The binder covered a largely nonpolar surface on the GIY-YIG catalytic domain-containing protein from Sphingomonadaceae. Two target helices, one near each end of the chain, formed most of this surface, with loops and a strand at its rim. The binder, a helical miniprotein of 68 residues, lay against it mainly through its first two helices.

Target sequence: MDPSFAALVDNLPASLEKLLACLAHSGGLALATSVPARAVYLFSEGDDYLYVGRTNRLRQRYLEHCRGKHNDAPFAFKLSRHETGNLKEKGGRTRLALQDDLDFSDAFQKAKERVKSMAFRWVEVTDANEQCLFEIYATLTLKARFNDFENH

Starting binder sequence: SEEELRIARAAMLRYATSKSPETRENLLNIFRSMGEELMEEVYRYAMEREGGNEEYAEMIRRVKELRR

In silico complex, binder last:
């Protein structure tokens, strides 16, 4: 039996409180900690909430963000677009063009190191619909700067 | 409620912009879980933004099918 939309919405503020109260992990601590598989997660720097995501393979997804190629590390890729002036909405080049650019590749490697140093938090969310909705709610409420949601 | 509507609109926008079939299926199930009054407001909002946006038109069609 799938929960009603009202029930899903009623649970969101409590889930967000758990996410923000989660002790921050970074670098090796994030890899060494036992983590749930199904979660919504948050990358932040101090009080800057930067990227919210969801996954059914949290440890692997974290490694992808920190060490992955261009398609597997979308957060670092987005950071690199900002740092190199390649924002899509400002006439930035395509992902395929940027993958072969040496200056962009340099920025991308540095961005992955930056992501690895960020505070990382999560909340286990096993229901797929709840997980999807909570990612949206957290992105909007925290005003996560680097998600690919349209701003509203 | 006002909060429900705000979140429902965000979910609708996520549907229109996502390229993930899995995400779209999750969102359709979320829309199916809505009461009729809220769903009517979502339809109105989507139609106001429809102006050539086939993703909103497709969303409306699929949600109506699921809620029959």
């Amino acid at each position: 039996m799938d929960p009603s939309f009202a029930a899903l919405v009623d649970n969101l503020p409590a889930s967000l409180e758990k996410l923000l109260a989660c002790l921050a992990h970074s670098g090796g601590l994030a890899l060494a900690t036992s983590v749930p598989a199904r979660a919504v997660y948050l990358f932040s720097e101090g009080d800057d909430y930067l990227y919210v995501g969801r996954t059914n393979r949290l440890r692997q997804r974290y490694l992808e963000h920190c060490r992955g190629k261009h398609n597997d590390a979308p957060f670092a890729f987005k950071l690199s677009r900002h740092e190199t002036g390649n924002l899509k909405e400002k006439g930035g080049r395509t992902r395929l063009a940027l993958q072969d650019d040496l200056d962009f590749s340099d920025a991308f490697q540095k961005a992955k190191e930056r992501v690895k140093s960020m505070a990382f938090r999560w909340v286990e969310v096993t229901d797929a619909n709840e997980q999807c909705l909570f990612e949206i709610y957290a992105t909007l409420t925290l005003k996560a700067r680097f998600n690919d949601f349209e701003n509203h | 409620s006002e909060e429900e509507l705000r979140i429902a609109r965000a979910a609708m926008l996520r549907y229109a912009t996502s390229k993930s079939p899995e995400t779209r299926e999750n969102l359709l199930n979320i829309f199916r879980s809505m009461g009729e009054e809220l769903m009517e407001e979502v339809y109105r909002y989507a139609m106001e933004r429809e102006g050539g946006n086939e993703e909103y038109a497709e969303m409306i069609r699929r949600v109506k099918e699921l809620r029959r």

All structures and outcomes were computed rather than measured, each effect coming from a comparison of modelled interfaces. Every candidate was made from, and judged against, the best design so far, called the parent. Replacements always refer to binder residues.

## Candidate 1: I30M

I30, in the binder's second helix, packed against target F5, N129, C132 and L133. Methionine was predicted to weaken binding greatly. M30 retained F5 and L133 but lost the other two, and binder A8 and T17 also lost contacts. A flexible, unbranched chain probably filled this site less well than compact isoleucine.

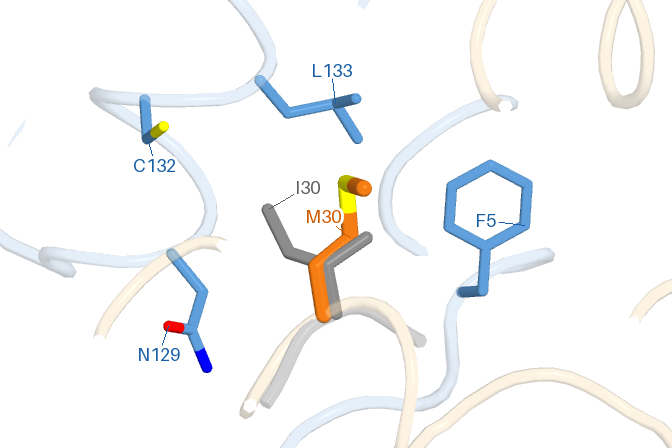
I30M beside target F5, N129, C132 and L133, with the old side chain gray, the new one orange and target residues blue. Only one of the repeated predictions is pictured each time, with dashes for its possible hydrogen bonds; the text goes by what most predictions agree on, which may be fewer bonds.

## Candidate 2: M34L

M34, in the loop after the second helix, rested on target F5. The M34L mutant looked like a step backward in the model. Leucine still reached F5, but neighbouring binder S33 lost its backbone-to-backbone hydrogen bond with that residue. The branched side chain may have shifted the end of the helix.

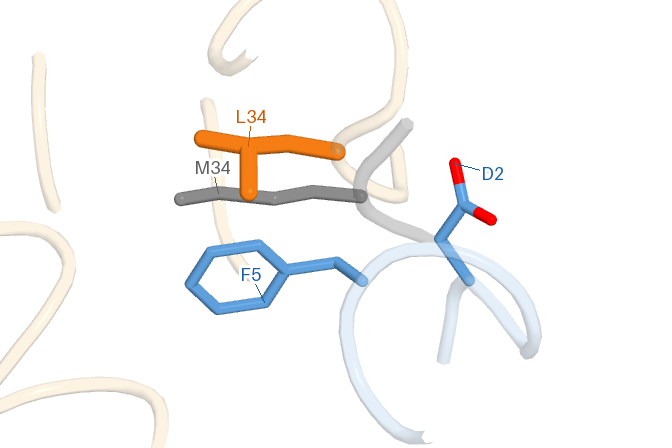
M34L with target D2 and F5.

## Candidate 3: I7K

I7, in the first helix, sat among target F5, V9, L133 and Y137. Checked computationally, I7K was a severe downgrade, and the binder could no longer be placed reliably. Burying a charged amine among nonpolar side chains is costly, which probably explained the result.

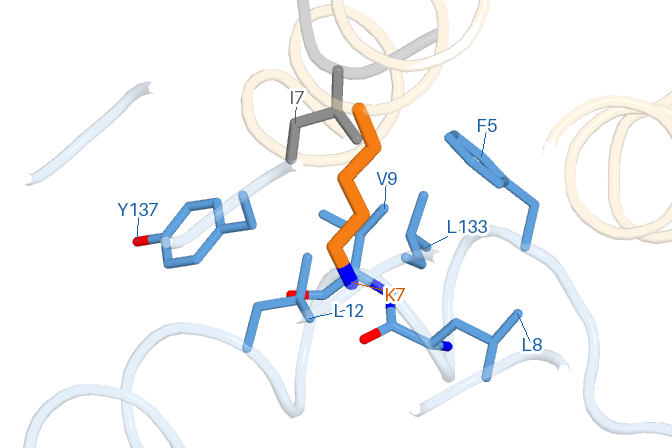
I7K overlaid on the parent's pose, among target F5, L8, V9, L12, L133 and Y137.

## Candidate 4: S33T

Near the end of the second helix, S33 touched target S4 and F5 and made two hydrogen bonds to the F5 backbone. For S33T, predicted binding was steady. Threonine kept the backbone-to-backbone bond and F5 packing but lost the other contacts, while binder N26 gained a hydrogen bond to target N129. These changes may have balanced, and the parent was retained.

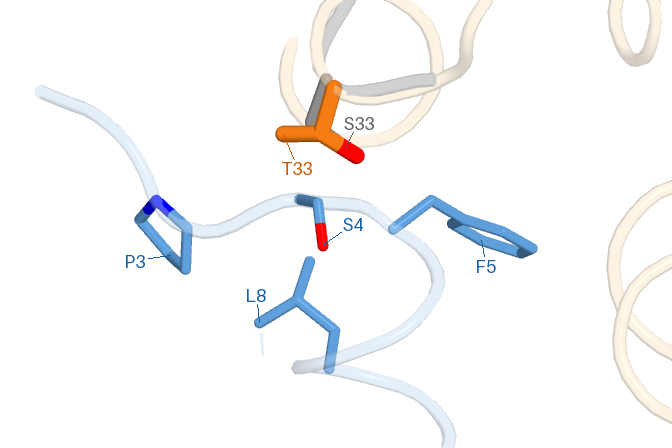
S33T with target P3, S4, F5 and L8.

## Candidate 5: A10G+T17F+R32Y

In the first helix, A10 packed on target L140 and T17 on target E150; in the second, R32 formed a salt bridge with target D2. Together the replacements were expected to weaken binding. G10 and F17 only grazed the target, and Y32 found no lasting partner. New hydrogen bonds from binder R6 and N26 to target T141 and N129, respectively, apparently did not compensate.

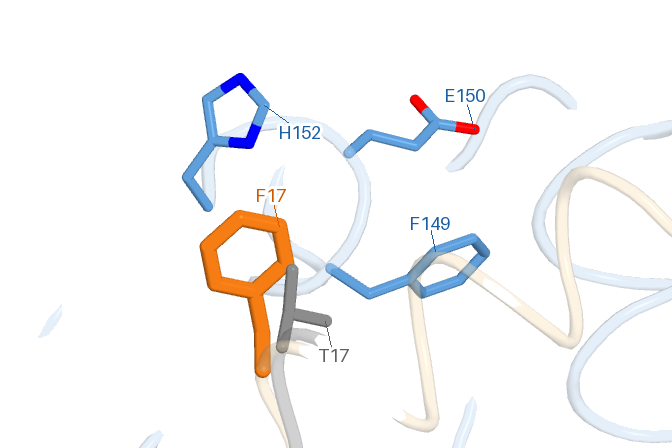
T17F near target F149, E150 and H152.

## Candidate 6: I7W+A10F+T23Q

I7 occupied its nonpolar site, A10 met target L140, and second-helix T23 hydrogen-bonded to target R54. The modelled mutant looked like a long step backward, with no dependable binding arrangement. Two large rings on one helical face may have overcrowded the interface, though their effects could not be separated from that of T23Q.

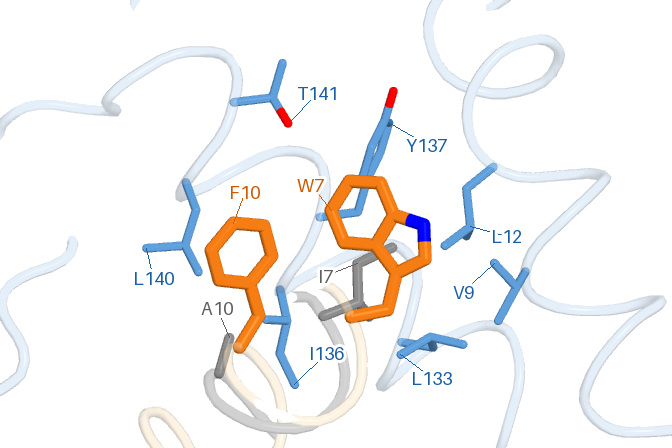
I7W and A10F among target V9, L12, L133, I136, Y137, L140 and T141.

## Candidate 7: E2A

E2, at the start of the first helix, had no persistent contact with the target. In the calculation, E2A was a wash. Alanine was equally uninvolved, suggesting that this charge mattered little to recognition. The replacement was not kept.

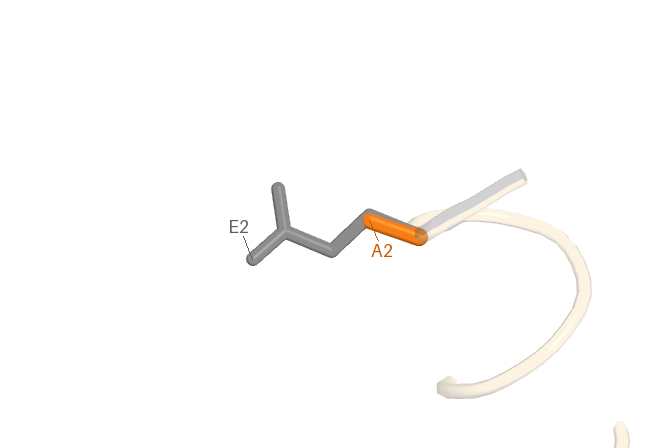
E2A, with no target residue close enough to be drawn.

## Candidate 8: E3L+N26H+M34L

First-helix E3 brushed target V9 and Y137. Second-helix N26 hydrogen-bonded to target R54 and packed on A128 and C132, while M34 lay on target F5. For this combination, predicted binding was lower.

L3 gained packing on target V9, P13 and Y137, but H26 kept only C132, and binder K19 approached the like-charged target K88. Binder I7 lost target L133, and S33 lost target S4 and its backbone-to-backbone bond. That bond had also disappeared with M34L alone, making M34L a plausible contributor.

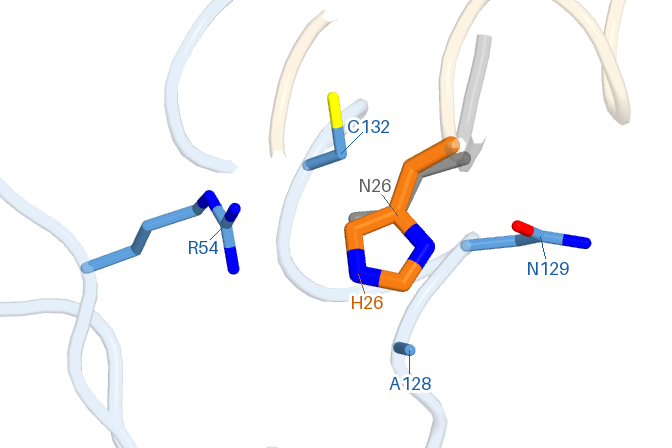
N26H with target R54, A128, N129 and C132.

## Candidate 9: E4N

E4, early in the first helix, lay against target F5, A6 and V9. Asparagine was predicted to leave binding essentially unchanged. The shorter side chain reached only F5; binder T17 lost target E150, and binder N26 gained a bond to target N129. Neither the charge nor the full reach of E4 seemed essential, and the parent stood.

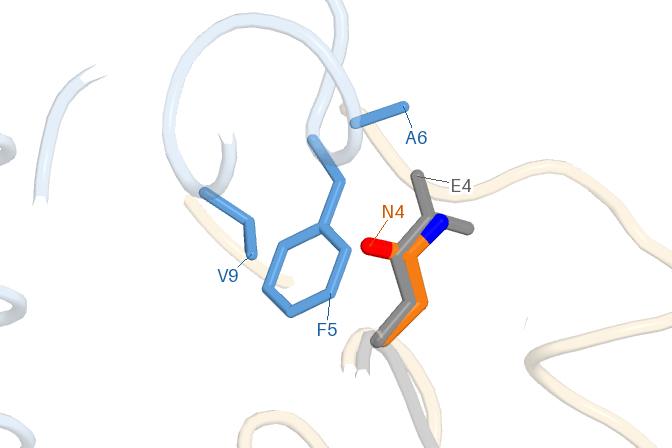
E4N beside target F5, A6 and V9.

## Candidate 10: R6Y+L13F+I30Y

In the first helix, R6 skimmed target Y137, L140 and T141, and L13 had no regular partner. I30 sat against target F5, N129, C132 and L133. This mutant looked far poorer in the model and yielded no trustworthy placement. Tyrosine may have been too large for a site where methionine had also fared badly, but the other replacements could have contributed.

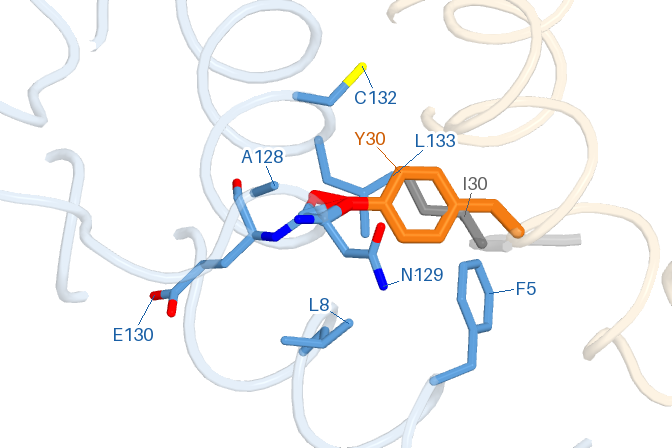
I30Y among target F5, L8, A128, N129, E130, C132 and L133.

## Candidate 11: E2A+R9K+N26S

E2 and R9, both in the first helix, made no sustained target contact, whereas N26 bonded to target R54 and touched A128 and C132. Checked computationally, the combination was an upgrade, and all three replacements passed into the new parent.

A2 and K9 stayed clear of the target. S26 gave up R54 and A128, hydrogen-bonded to N129, and packed on N129 and C132; binder A8 lost its packing on target F5. A short hydroxyl side chain may have fitted more closely here. However, N26S was never tested alone, and asparagine had earlier bonded to N129 without an overall gain.

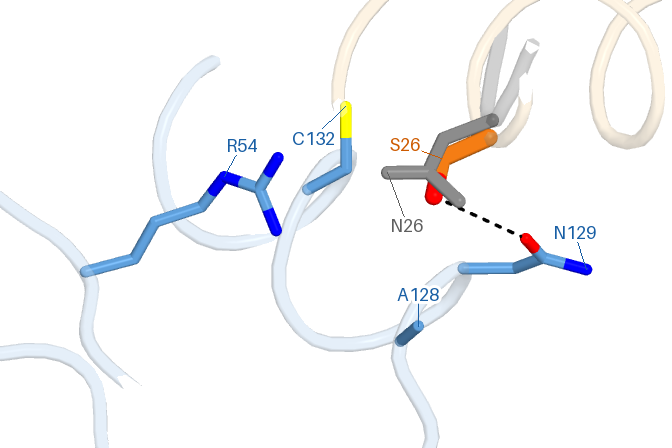
N26S with target R54, A128, N129 and C132.

## Candidate 12: A8G

A8, in the first helix, now only grazed target F5. For A8G, predicted binding was higher, and this candidate became the parent. Glycine remained at the fringe of F5, while binder N29 gained packing on target N129. Removing the methyl group may have let the helices settle differently, but the local contacts did not explain the gain, and glycine usually destabilizes a helix.

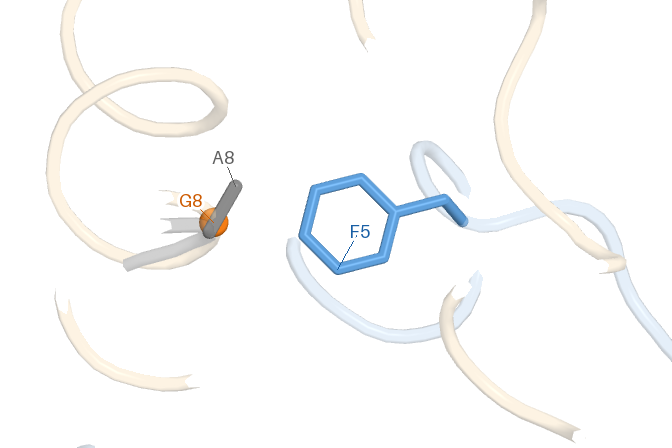
A8G near target F5.

## Candidate 13: I7V+R14K+S33T

I7 lay among target F5, V9, L133 and Y137, first-helix R14 packed on target I136 and F149, and S33 held target S4 and F5. The three replacements were expected to weaken binding. V7 and T33 kept their contacts and added target L12 and L8, respectively, and binder E3 and A10 also gained packing. K14, however, lost F149, a loss that may have outweighed these additions.

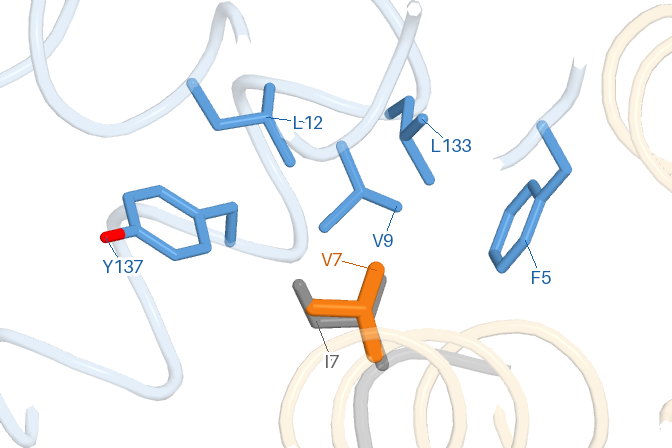
I7V among target F5, V9, L12, L133 and Y137.

## Candidate 14: R14K

This candidate changed only R14, which spanned target I136 and F149. The lysine mutant looked like a step backward in the model. It again kept I136 and lost F149. Since the charge was conserved, shape was the likely cause: arginine's longer reach and flat guanidinium group suit an aromatic neighbour. This replacement could also have accounted for the preceding result.

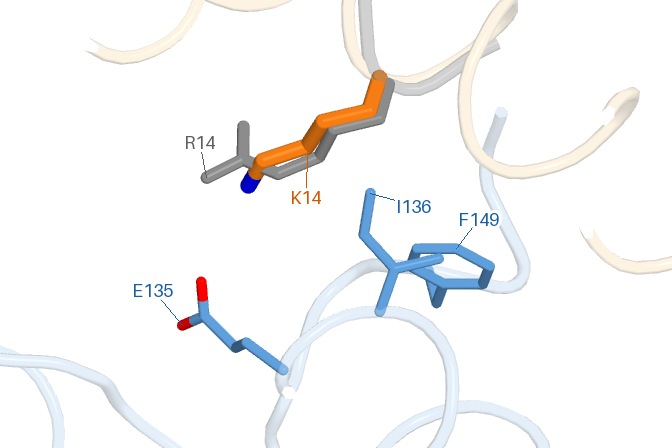
R14K with target E135, I136 and F149.

## Candidate 15: A10V

A10 made only glancing contact with target I136 and L140. In the calculation, A10V was a large downgrade. Valine packed on both and on F149, and binder R32 formed a salt bridge with target D2. Yet binder I7, R14 and I30 lost target L133, I136 and N129, respectively. The added bulk probably acted as a wedge, gaining local contacts at the expense of the wider fit.

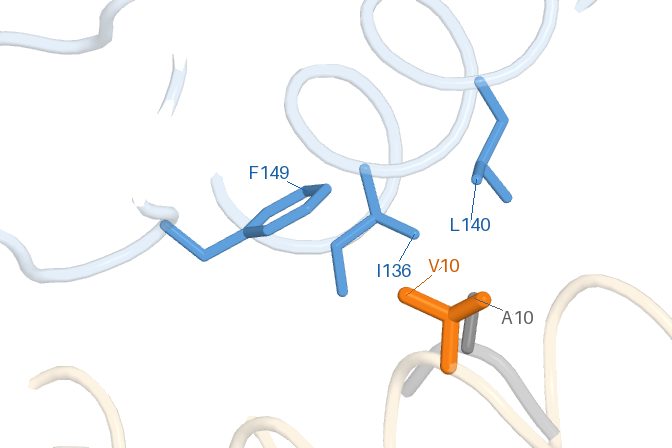
A10V against target I136, L140 and F149.

## Candidate 16: E3V+I7V+S33A

E3 brushed target V9 and Y137, I7 filled its nonpolar site, and S33 hydrogen-bonded to the target F5 backbone. For this combination, predicted binding was much lower. V3 only skimmed V9, V7 kept only L133, A33 retained just its F5 packing, and binder I30 lost target N129. Valine had held all the position 7 contacts in candidate 13, so losing the serine's hydrogen bonds may have helped loosen the interface.

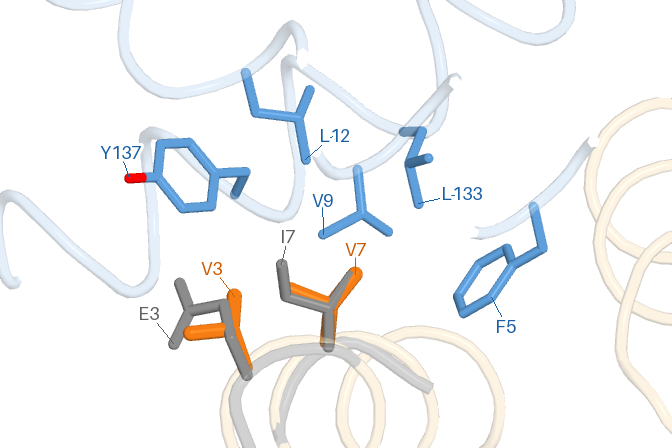
I7V and E3V with target F5, V9, L12, L133 and Y137.

## Candidate 17: E4Q+K19R+S26A

E4 packed on target F5, A6 and V9, loop residue K19 had no steady partner, and S26 engaged target N129 and C132. The replacements were predicted to weaken binding. Q4 preserved its contacts and R19 stayed uninvolved, but A26 lost both its bond to N129 and its packing there. The missing hydroxyl was the most evident explanation, though it was not isolated.

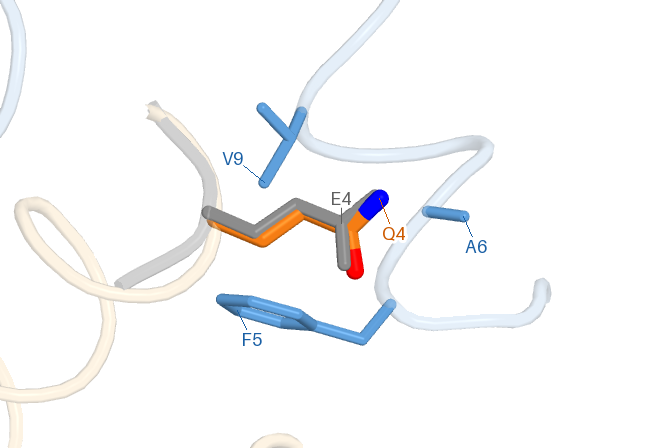
E4Q beside target F5, A6 and V9.

## Candidate 18: E3D+E4M+N29P

E3 grazed target V9 and Y137, E4 lay on target F5, A6 and V9, and second-helix N29 packed on target N129. The modelled mutant looked like a major setback. M4 kept its partners, but the binder shifted, leaving D3 and P29 with only faint contact. Binder I7 lost target F5, and S26 lost target N129. Proline, which cannot donate a backbone hydrogen bond, may have distorted the second helix.

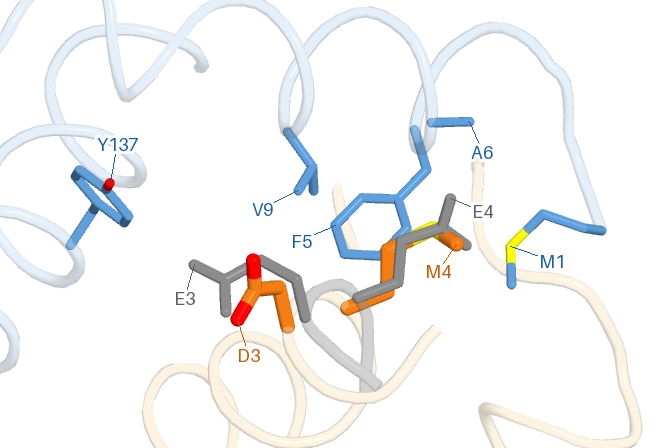
E4M and E3D with target M1, F5, A6, V9 and Y137.

## Candidate 19: A11G+S33T+E55V

First-helix A11 lightly touched target I136, S33 held target S4 and F5, and fourth-helix E55 had no lasting target contact. Checked computationally, the combination was a downgrade. All three positions kept their contact patterns. Binder E4 gained a bond to the target A6 backbone and R32 a salt bridge with target D2, but binder I7 lost target L133 and N29 lost target N129. Since S33T alone had been neutral in the starting design, another glycine in the first helix or the distant valine may have disturbed the binder's fold.

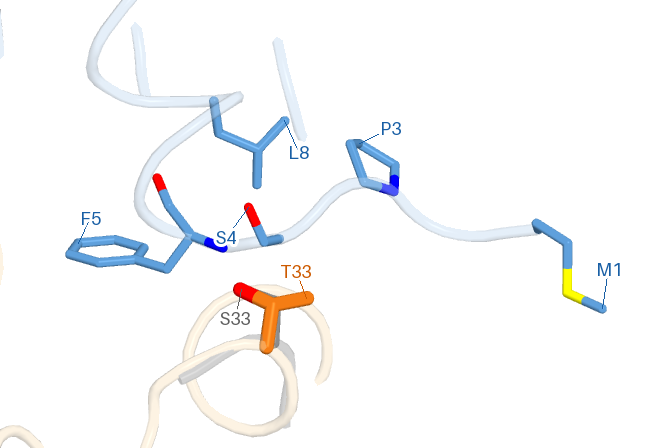
S33T with target M1, P3, S4, F5 and L8.

## The resulting design

Candidate 12 was the best overall, carrying E2A+A8G+R9K+N26S. It was predicted to bind better than the starting design, and its interface was modelled with confidence.

Final binder sequence: SAEELRIGKAAMLRYATSKSPETRESLLNIFRSMGEELMEEVYRYAMEREGGNEEYAEMIRRVKELRR

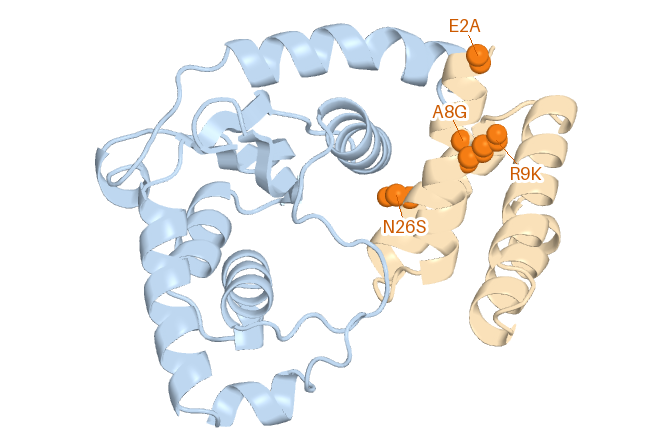
The final complex, with the target pale blue, the binder pale orange and side chains that differ from the start as orange spheres.

The predictions favored compact nonpolar side chains at the centre of this surface. Binder I7 lay against target F5, V9, L133 and Y137, and binder I30 against target F5, N129, C132 and L133; nothing tried improved on isoleucine at either position. Binder E4, M34 and L38 helped surround target F5, with methionine preferred to leucine at 34, while binder L27 covered target C132.

Around that centre, the models favored arginine at binder position 14 to reach target I136 and F149, and small hydroxyl side chains at 26 and 33 to bond with target N129 and the F5 backbone. The evidence at 26 came only from combined replacements, and threonine was tolerated at 33. Binder T17 and T23 supplied outer hydrogen bonds to the target F149 backbone and R54. Small residues suited the first helix, with glycine at 8 and alanine at 10.

The predictions argued against charge at binder position 7, methionine at 30 and extra bulk at 10, and, less directly, against large rings at 7 or 30 and proline in the second helix. Added contacts brought no predicted benefit when established ones were lost in exchange.